The target is a PilZ domain-containing protein from Pseudomonadota.

Target sequence: MSHADHPAYCPPSYPSDRRSAVRSRIHLSVSLITPAGDLHAATLTNISSLGFRIRSEYGVTLGRFLSLDIPQLTRYSGWVAWSYSDEFGLDVANPIPQKVIDHILALAAVKA

Starting nanobody binder, numbered sequentially along the chain: QVQLVESGGGLVQAGGSLRLSCTASGYTVSSLMIAWYRQAPGKERELVAAIELDGSTLYADSVKGRFTISRDNTKNTVSLQMDSLKPEDTAVYYCNALLLDSSYGEADRFWGQGTQVTVSS

Predicted starting complex, target first:
Amino acid sequence: MSHADHPAYCPPSYPSDRRSAVRSRIHLSVSLITPAGDLHAATLTNISSLGFRIRSEYGVTLGRFLSLDIPQLTRYSGWVAWSYSDEFGLDVANPIPQKVIDHILALAAVKA
Amino acid sequence: QVQLVESGGGLVQAGGSLRLSCTASGYTVSSLMIAWYRQAPGKERELVAAIELDGSTLYADSVKGRFTISRDNTKNTVSLQMDSLKPEDTAVYYCNALLLDSSYGEADRFWGQGTQVTVSS
Repeated sequence: MSHADHPAYCPPSYPSDRRSAVRSRIHLSVSLITPAGDLHAATLTNISSLGFRIRSEYGVTLGRFLSLDIPQLTRYSGWVAWSYSDEFGLDVANPIPQKVIDHILALAAVKA
Repeated sequence: QVQLVESGGGLVQAGGSLRLSCTASGYTVSSLMIAWYRQAPGKERELVAAIELDGSTLYADSVKGRFTISRDNTKNTVSLQMDSLKPEDTAVYYCNALLLDSSYGEADRFWGQGTQVTVSS
């Protein structure tokens, strides 16, 4: 069955956007913030204007609203669009401007 | 395939009210997380309100206390009641659904066509 072979889900874009938004690999320590306000450590492994791929020990629930705190930036929020093993995809509630994506990538490159 | 049809947009004076409706077909609305987004000319699209599977609601700070999202499972419809409208609320409003009922862990987002809301001074 396809579940065991599930690839990373690419969320649908806004009315004039496509799911083919440019994706960039990254490795950046971040914090997850649950609706109850609890903090959990996580690692950002992929970023695009439409979402994040995140690795964490925290067990997410499909469709739940979560926030992601990226150090030295603002908080980003969205919904869990897929989960597999210790990774999940977060569909951001508002698209991320490219210059902000570039800044996040630069932050991760300095820490590498 | 989920299809979403928005209705209820129009022209209204500041301080007035409108009720937007988003009717889903192809799936029951109780299996969908529904959100309303808006996009004003020259601006980025932004989240306005959402209703999760368990009925929990979310609102942008700019609309809290003025807008109310609700779900009617018998009509397969999610509504956005918009009160105390301001000229700043002028935008195309889009319904968005996240389908979470995949037996194999895939979720898809679907968009409606949009409905224009214009708030005059």

Every structure and binding outcome below is a computed prediction, and none comes from an experiment.

## Step 1: R109P

What happens when R109P puts a proline into the binder's CDR3?

Result: Predicted affinity decreases, and the starting design remains the parent. R109 lies against target W79 and forms a salt bridge with target D91. Proline has neither the reach nor the charge for this, a likely cause, though the variant cannot be placed reliably on the target.

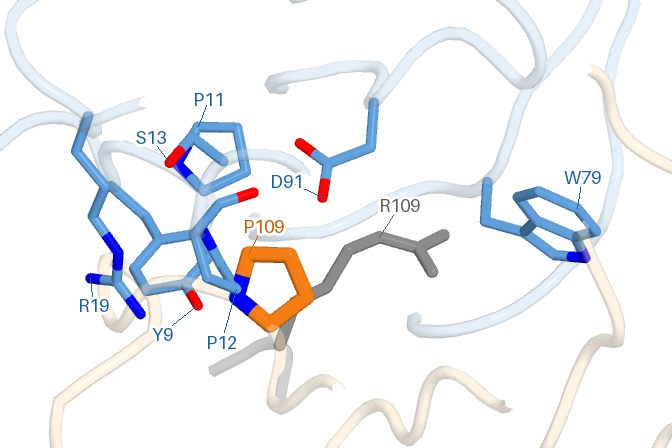
R109P near target W79 and D91, with the old side chain gray, the new one orange and target residues blue. In every panel, a dashed line is a polar contact in that particular model; the discussion ignores those that don't recur across predictions.

## Step 2: L58Q

How does the binder respond to L58Q, a polar substitution in CDR2?

Result: The modelled interface improves greatly, making this the new parent. Glutamine touches target F65 and W79 just as leucine does, so the gain may come from an accompanying shift in pose. Binder E52 now hydrogen-bonds to target W79, and binder D101 pairs its backbone with that of target A81, while the salt bridges from binder E52 and D54 to target R64 are lost.

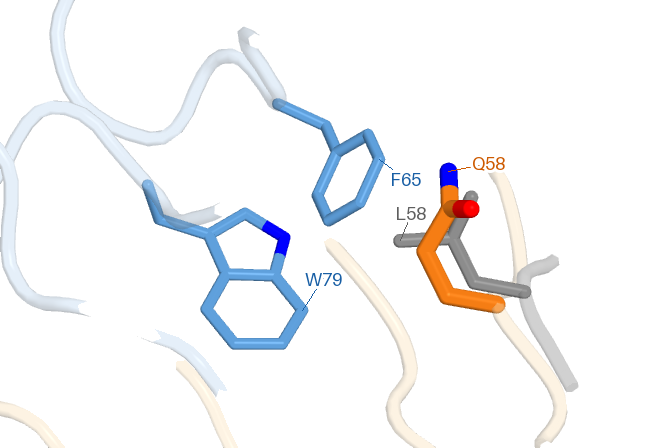
L58Q beside target F65 and W79.

## Step 3: L99M/L100F/R109K

What is the effect of L99M/L100F/R109K, all in CDR3?

Result: The set is predicted to be highly damaging and is dropped. In the parent, L99 has no consistent partner, L100 touches target G63 and R109 pairs with target D91. Phenylalanine may crowd the surface, and lysine may present its charge differently, but no dependable pose emerges to separate these possibilities.

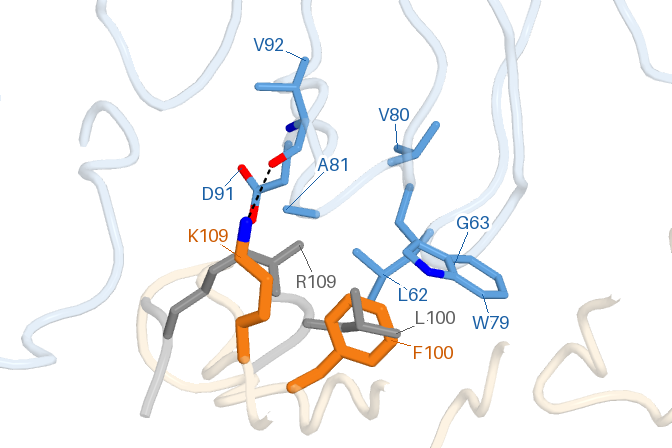
L100F and R109K with target L62, G63, W79 and D91.

## Step 4: A50E/L98Y/L100I

How does A50E/L98Y/L100I, spanning CDR2 and CDR3, fare?

Result: Predicted affinity decreases sharply, and the parent stays. Binder A50, L98 and L100 rest against target W79, D91 and G63, respectively. The variant's placement is uncertain. Putting a charged glutamate where a methyl group meets tryptophan could be costly, as could reshaping either leucine.

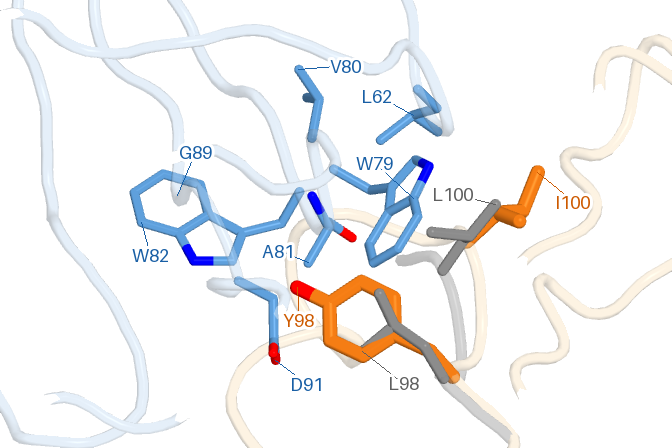
L98Y and L100I near target L62, W79 and D91.

## Step 5: M33P/Q58F/Y104S

What follows from M33P/Q58F/Y104S, one substitution in each CDR?

Result: The modelled interface deteriorates severely, leaving no trustworthy pose, and the set is discarded. The parent's M33 covers target G63 and W79, and its Q58 meets target F65 and W79. Its Y104 contacts target H6, R53, W82 and Y84 and hydrogen-bonds to E87. Proline and serine probably give up much of their sites' contact, but neither is tested alone.

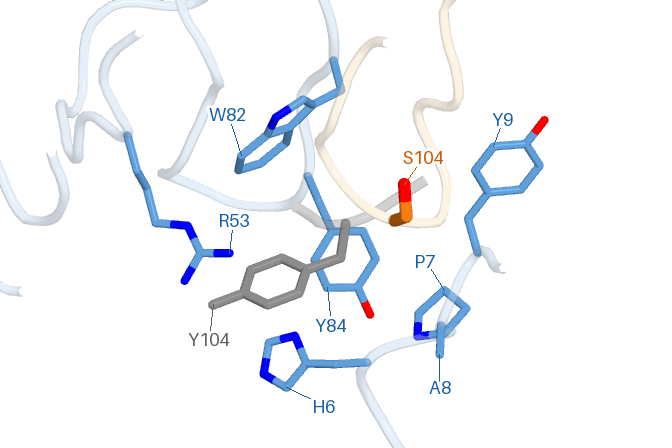
Y104S among target H6, R53, W82 and Y84.

## Step 6: I34M/E52D/A107I

What does I34M/E52D/A107I do across the three CDRs?

Result: Predicted affinity increases, and all three substitutions are carried forward. Where A107 only grazes target A81 and D91, isoleucine settles against both and against W79. Binder D52 loses glutamate's hydrogen bond to target W79, and M34 makes no consistent contact. As the pose shifts, binder R109 gains a hydrogen bond to the target V92 backbone and D101 loses its bond to target A81. Better hydrophobic filling at 107 is a plausible contributor, though it is not isolated.

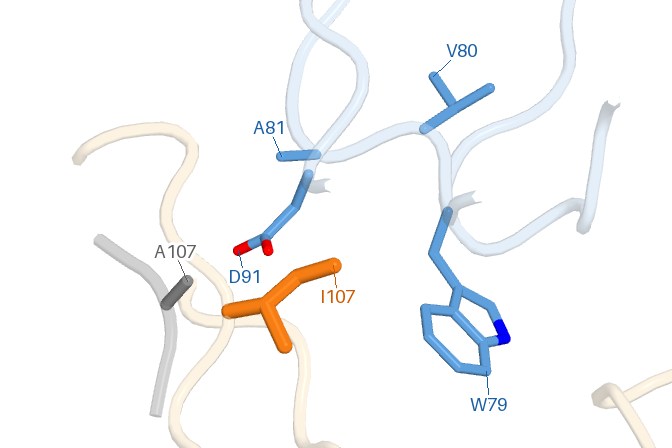
A107I with target W79, V80, A81 and D91.

## Step 7: D52W/L98W/G105W

How do the three tryptophans of D52W/L98W/G105W affect the design?

Result: They are predicted to be very damaging and are not kept. The parent's L98 leans on target W79, while its D52 skims target G63 to F65 and its G105 skims target A81 and W82. Light contact need not mean room for an indole ring, although crowding remains a guess without a reliable pose.

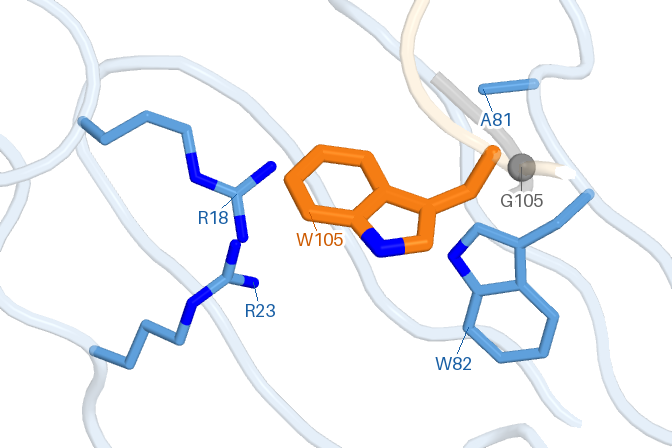
G105W near target R18, R23, A81 and W82.

## Step 8: D52S/Q58R/E106G

What happens when D52S/Q58R/E106G makes CDR2 and CDR3 more positive?

Result: A large decrease in predicted affinity leaves the parent in place. Binder D52 sits near target R64, Q58 touches target F65, and E106 forms a salt bridge with target R18. The variant has no clear binding position. Removing acids and adding a base near these target arginines may be electrostatically unfavorable.

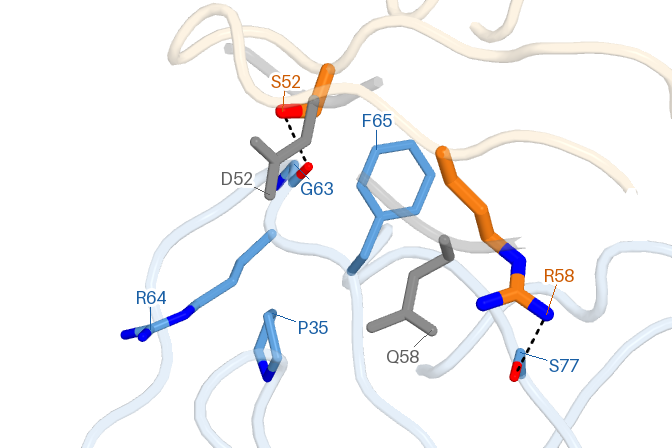
D52S and Q58R beside target G63, R64, F65 and S77.

## Step 9: Q58K/S103K/I107Y

Which way does Q58K/S103K/I107Y move the prediction?

Result: The modelled interface deteriorates, so the parent is retained. Binder K58 still meets target F65, and position 103 still lacks a regular partner. Y107 reaches target Y9, C10 and W82 and hydrogen-bonds to D91, but abandons W79. In the shifted pose, binder L47 loses target F65 and A93, and R109 loses its bond to target V92. These losses seem to outweigh the new contacts.

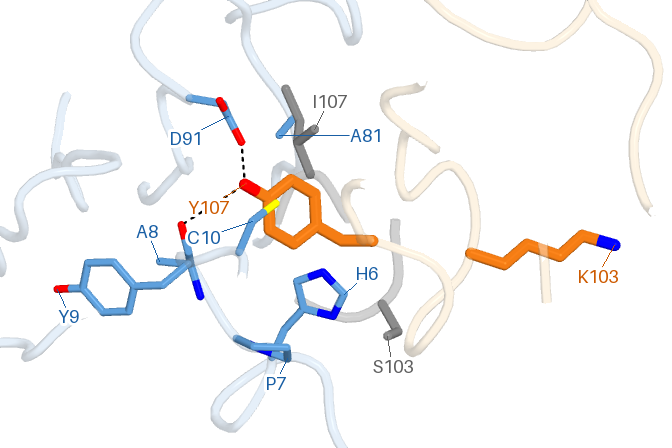
I107Y and S103K with target Y9, C10, A81 and D91.

## Step 10: L100F

What does the CDR3 substitution L100F do alone?

Result: Predicted affinity decreases steeply, and the parent keeps leucine. L100 touches target L62, whereas the phenylalanine variant finds no convincing pose. Both side chains are hydrophobic, which suggests that the larger, rigid ring does not fit among this parent's surrounding residues.

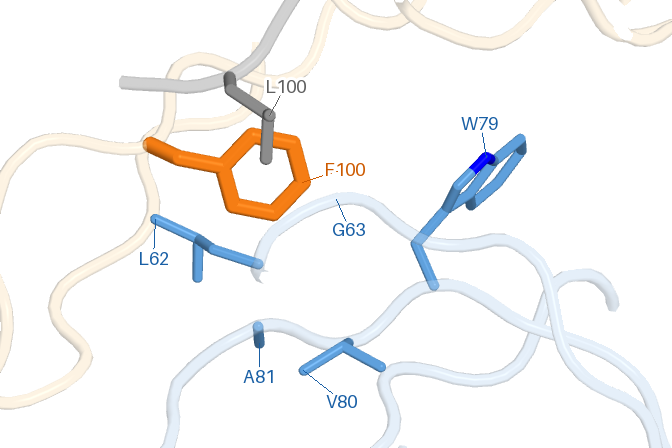
L100F near target L62, G63 and W79.

## Step 11: M33F/G105K/R109K

How does M33F/G105K/R109K, in CDR1 and CDR3, compare with the parent?

Result: It is predicted to be severely damaging and is set aside. Binder M33 contacts target G63 and W79, and G105 brushes target A81 and W82, so added bulk could obstruct either site. R109 engages target W79, D91 and the V92 backbone together, which lysine may struggle to match. With the pose unresolved, the cause stays open.

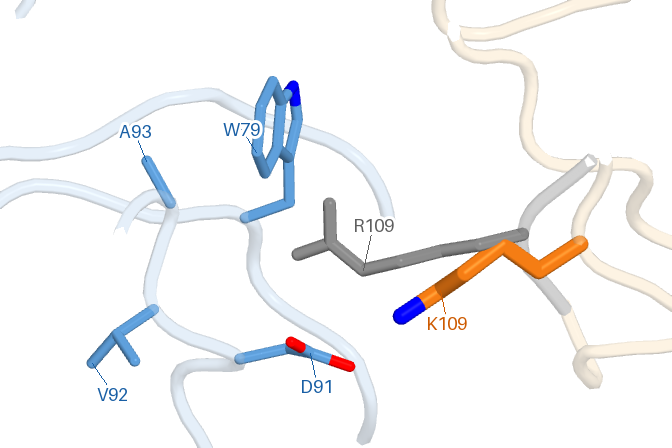
R109K with target W79, D91, V92 and A93.

## Step 12: Q58Y/Y104S/I107K

What comes of Q58Y/Y104S/I107K in CDR2 and CDR3?

Result: The modelled interface deteriorates markedly, and the parent stands. Binder Y58 keeps target F65, while S104 loses tyrosine's faint contact with the target's N-terminal segment. K107 gains a salt bridge to target D91 but gives up W79 and A81, and the pose moves. The new charge pair apparently cannot offset the combined losses.

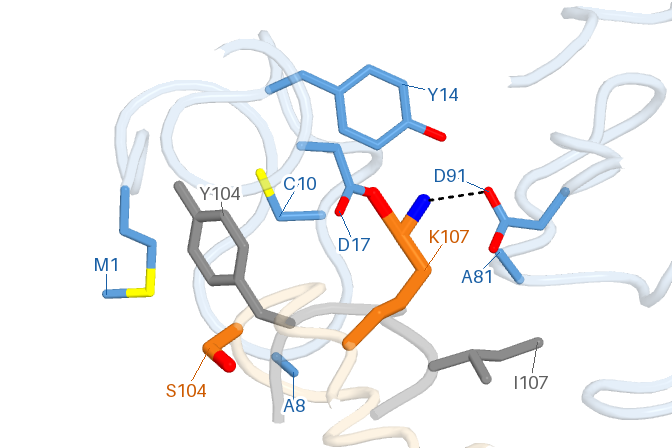
I107K and Y104S with target A8, C10, A81 and D91.

## Step 13: M33G

What happens when M33G removes a CDR1 side chain?

Result: Predicted affinity decreases greatly, so the parent keeps methionine. M33 lies across target G63 and W79, but glycine scarcely reaches W79, and binder I107 loses its contact with that ring too. The substitution probably leaves a hydrophobic space that nothing in this design fills.

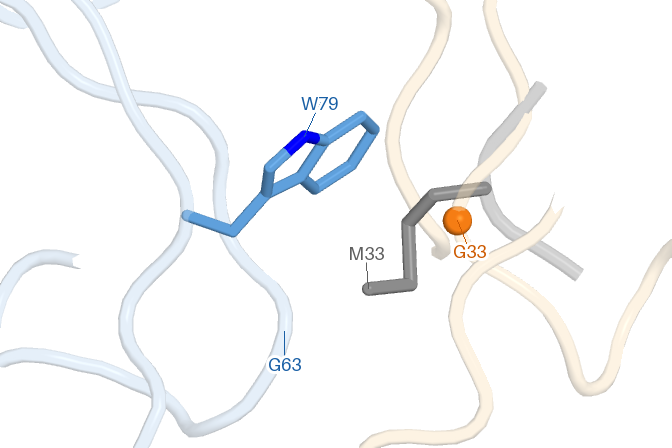
M33G beside target G63 and W79.

## Step 14: D52N/Q58E/I107V

How do the conservative substitutions D52N/Q58E/I107V fare?

Result: Together they are predicted to be damaging and are not adopted. Binder N52 gains a hydrogen bond to target W79, and E58 stays on target F65. The shorter V107 touches target L62 and bonds backbone to backbone with A81, but leaves W79 and D91. The altered pose also costs binder R109 its bond to target V92, so a looser CDR3 fit there may be responsible.

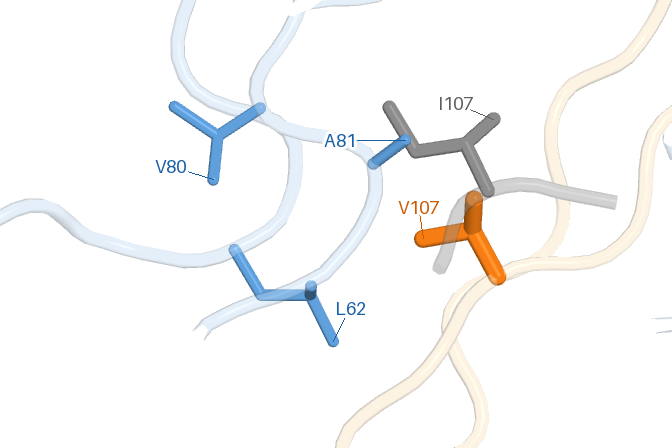
I107V with target L62, V80 and A81.

## Step 15: D52E/Y104R/R109L

What is the outcome of D52E/Y104R/R109L, which relocates an arginine within CDR3?

Result: The modelled interface deteriorates drastically, with no credible pose, and the parent is unchanged. Binder D52 and Y104 touch the target only lightly, whereas R109 holds target W79, D91 and V92. Leucine can supply neither the salt bridge nor the side-chain hydrogen bond, making it the leading suspect, though an unproven one.

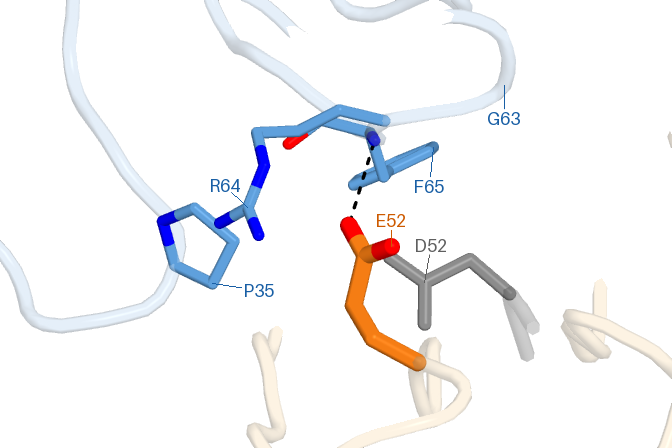
D52E near target P35, G63, R64 and F65.

## Step 16: M33G/Q58F/L100F

What does M33G/Q58F/L100F produce across the three CDRs?

Result: The combination is predicted to be advantageous and becomes the parent. Binder G33 hardly meets target W79, but F100 now spans target L62, G63 and W79, and F58 contacts target S77 as well as F65. The pose shifts, bringing binder D52 against target R64 and W79 and joining the backbones of binder L53 and target G63.

M33G and L100F are each predicted to be highly damaging alone in the same parent. A reasonable inference is that glycine makes room for the ring, which then takes over methionine's contacts. Q58F may also contribute.

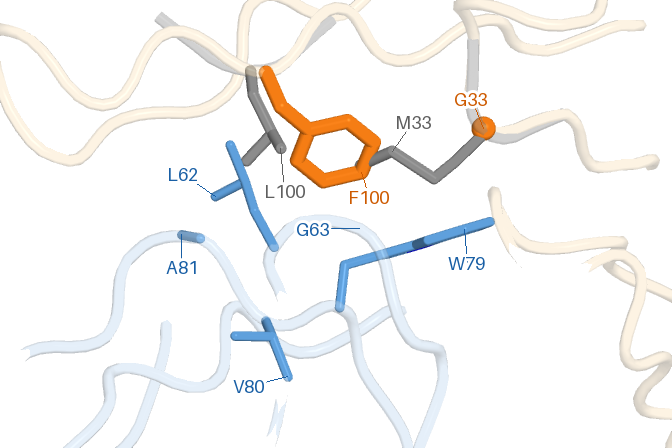
L100F and M33G with target L62, G63 and W79.

## Step 17: F58M

How does F58M, exchanging a CDR2 ring for a flexible chain, affect the design?

Result: Predicted affinity decreases, and phenylalanine stays. Methionine retains target F65 but not S77, and binder D54 no longer nestles against target R64. In this pose, the flat ring appears to cover the target's strands more effectively.

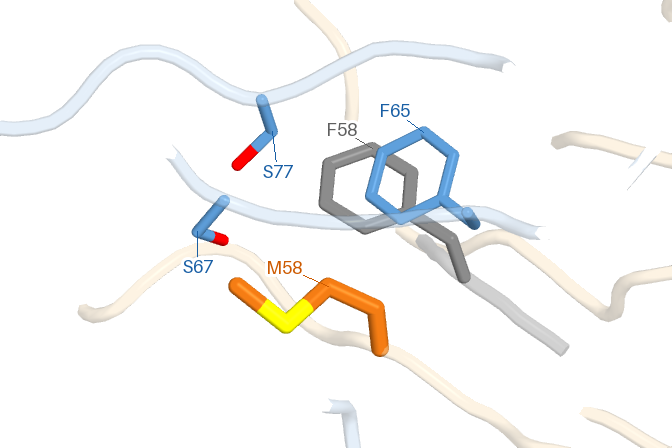
F58M beside target F65, S67 and S77.

## Step 18: S56G

What follows when S56G trims a CDR2 side chain?

Result: The substitution is predicted to be tolerated, with essentially no change, and the parent is kept. Serine rests on target P35, which glycine only brushes. This loop contact seems to contribute little.

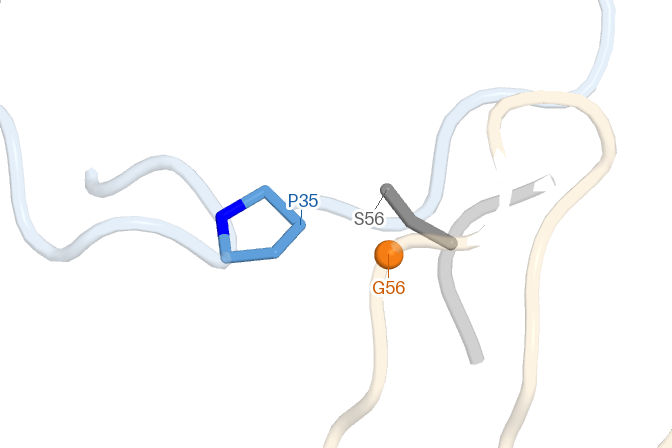
S56G next to target P35.

## Step 19: G33Y

What happens when G33Y places an aromatic ring in CDR1?

Result: Predicted affinity decreases sharply, and glycine is retained. G33 makes only glancing contact with target W79, and the tyrosine variant cannot be positioned with confidence. Tyrosine probably competes with binder F100 for the space over target G63 and W79.

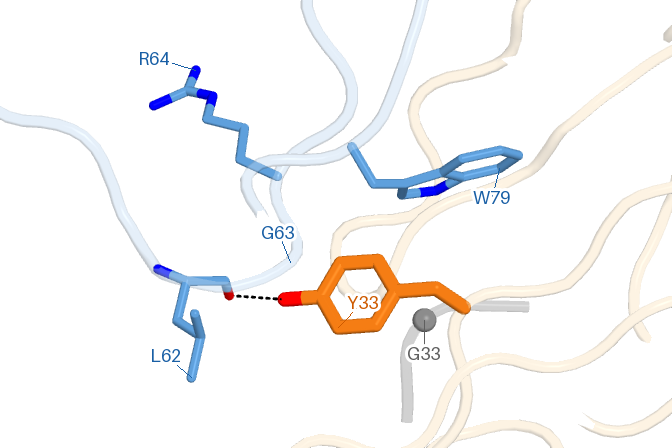
G33Y near target L62, G63, R64 and W79.

## What this target wants from a binder

The best design comes from step 16. It carries M33G/I34M/E52D/L58F/L100F/A107I, its interface is modelled with confidence, and its predicted affinity is far above that of the start.

Final sequence: QVQLVESGGGLVQAGGSLRLSCTASGYTVSSLGMAWYRQAPGKERELVAAIDLDGSTFYADSVKGRFTISRDNTKNTVSLQMDSLKPEDTAVYYCNALLFDSSYGEIDRFWGQGTQVTVSS

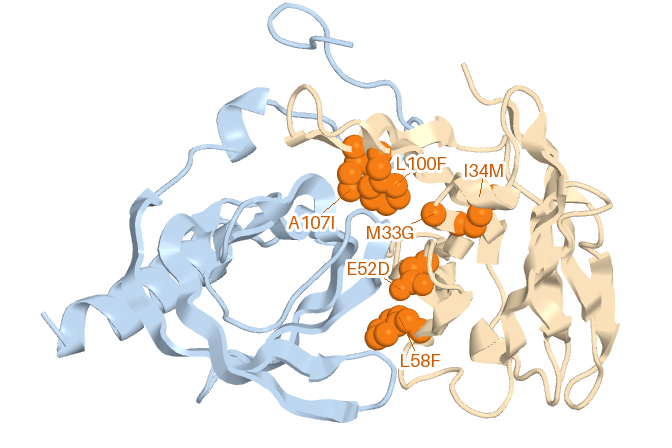
The final complex, with the target pale blue, the binder pale orange and side chains that differ from the start as orange spheres.

The predictions favor hydrophobic coverage of the target's strands around W79, supplied by binder A50, L98, F100 and I107. Positions 33 and 100 are best chosen together: methionine with leucine or, in the best design, glycine with phenylalanine. Isoleucine suits 107, where it reaches target W79, A81 and D91, although every substitution there comes with others. At 58, phenylalanine is favored over methionine against target F65 and S77.

Polar contacts surround this patch in the model. Binder R109 pairs with target D91, and every variant replacing it loses predicted affinity, though only proline is tested alone. The binder's acidic D52 and D54 pair with target R64, and its L53 backbone bonds to target G63. From the framework, Y37 and L47 hold target A93.

The predictions argue against large side chains at both 33 and 100, against emptying 33 without filling the space, and against adding several bulky rings at once. They also disfavor sets that trade the contact between binder position 107 and target W79 for a new hydrogen bond or salt bridge.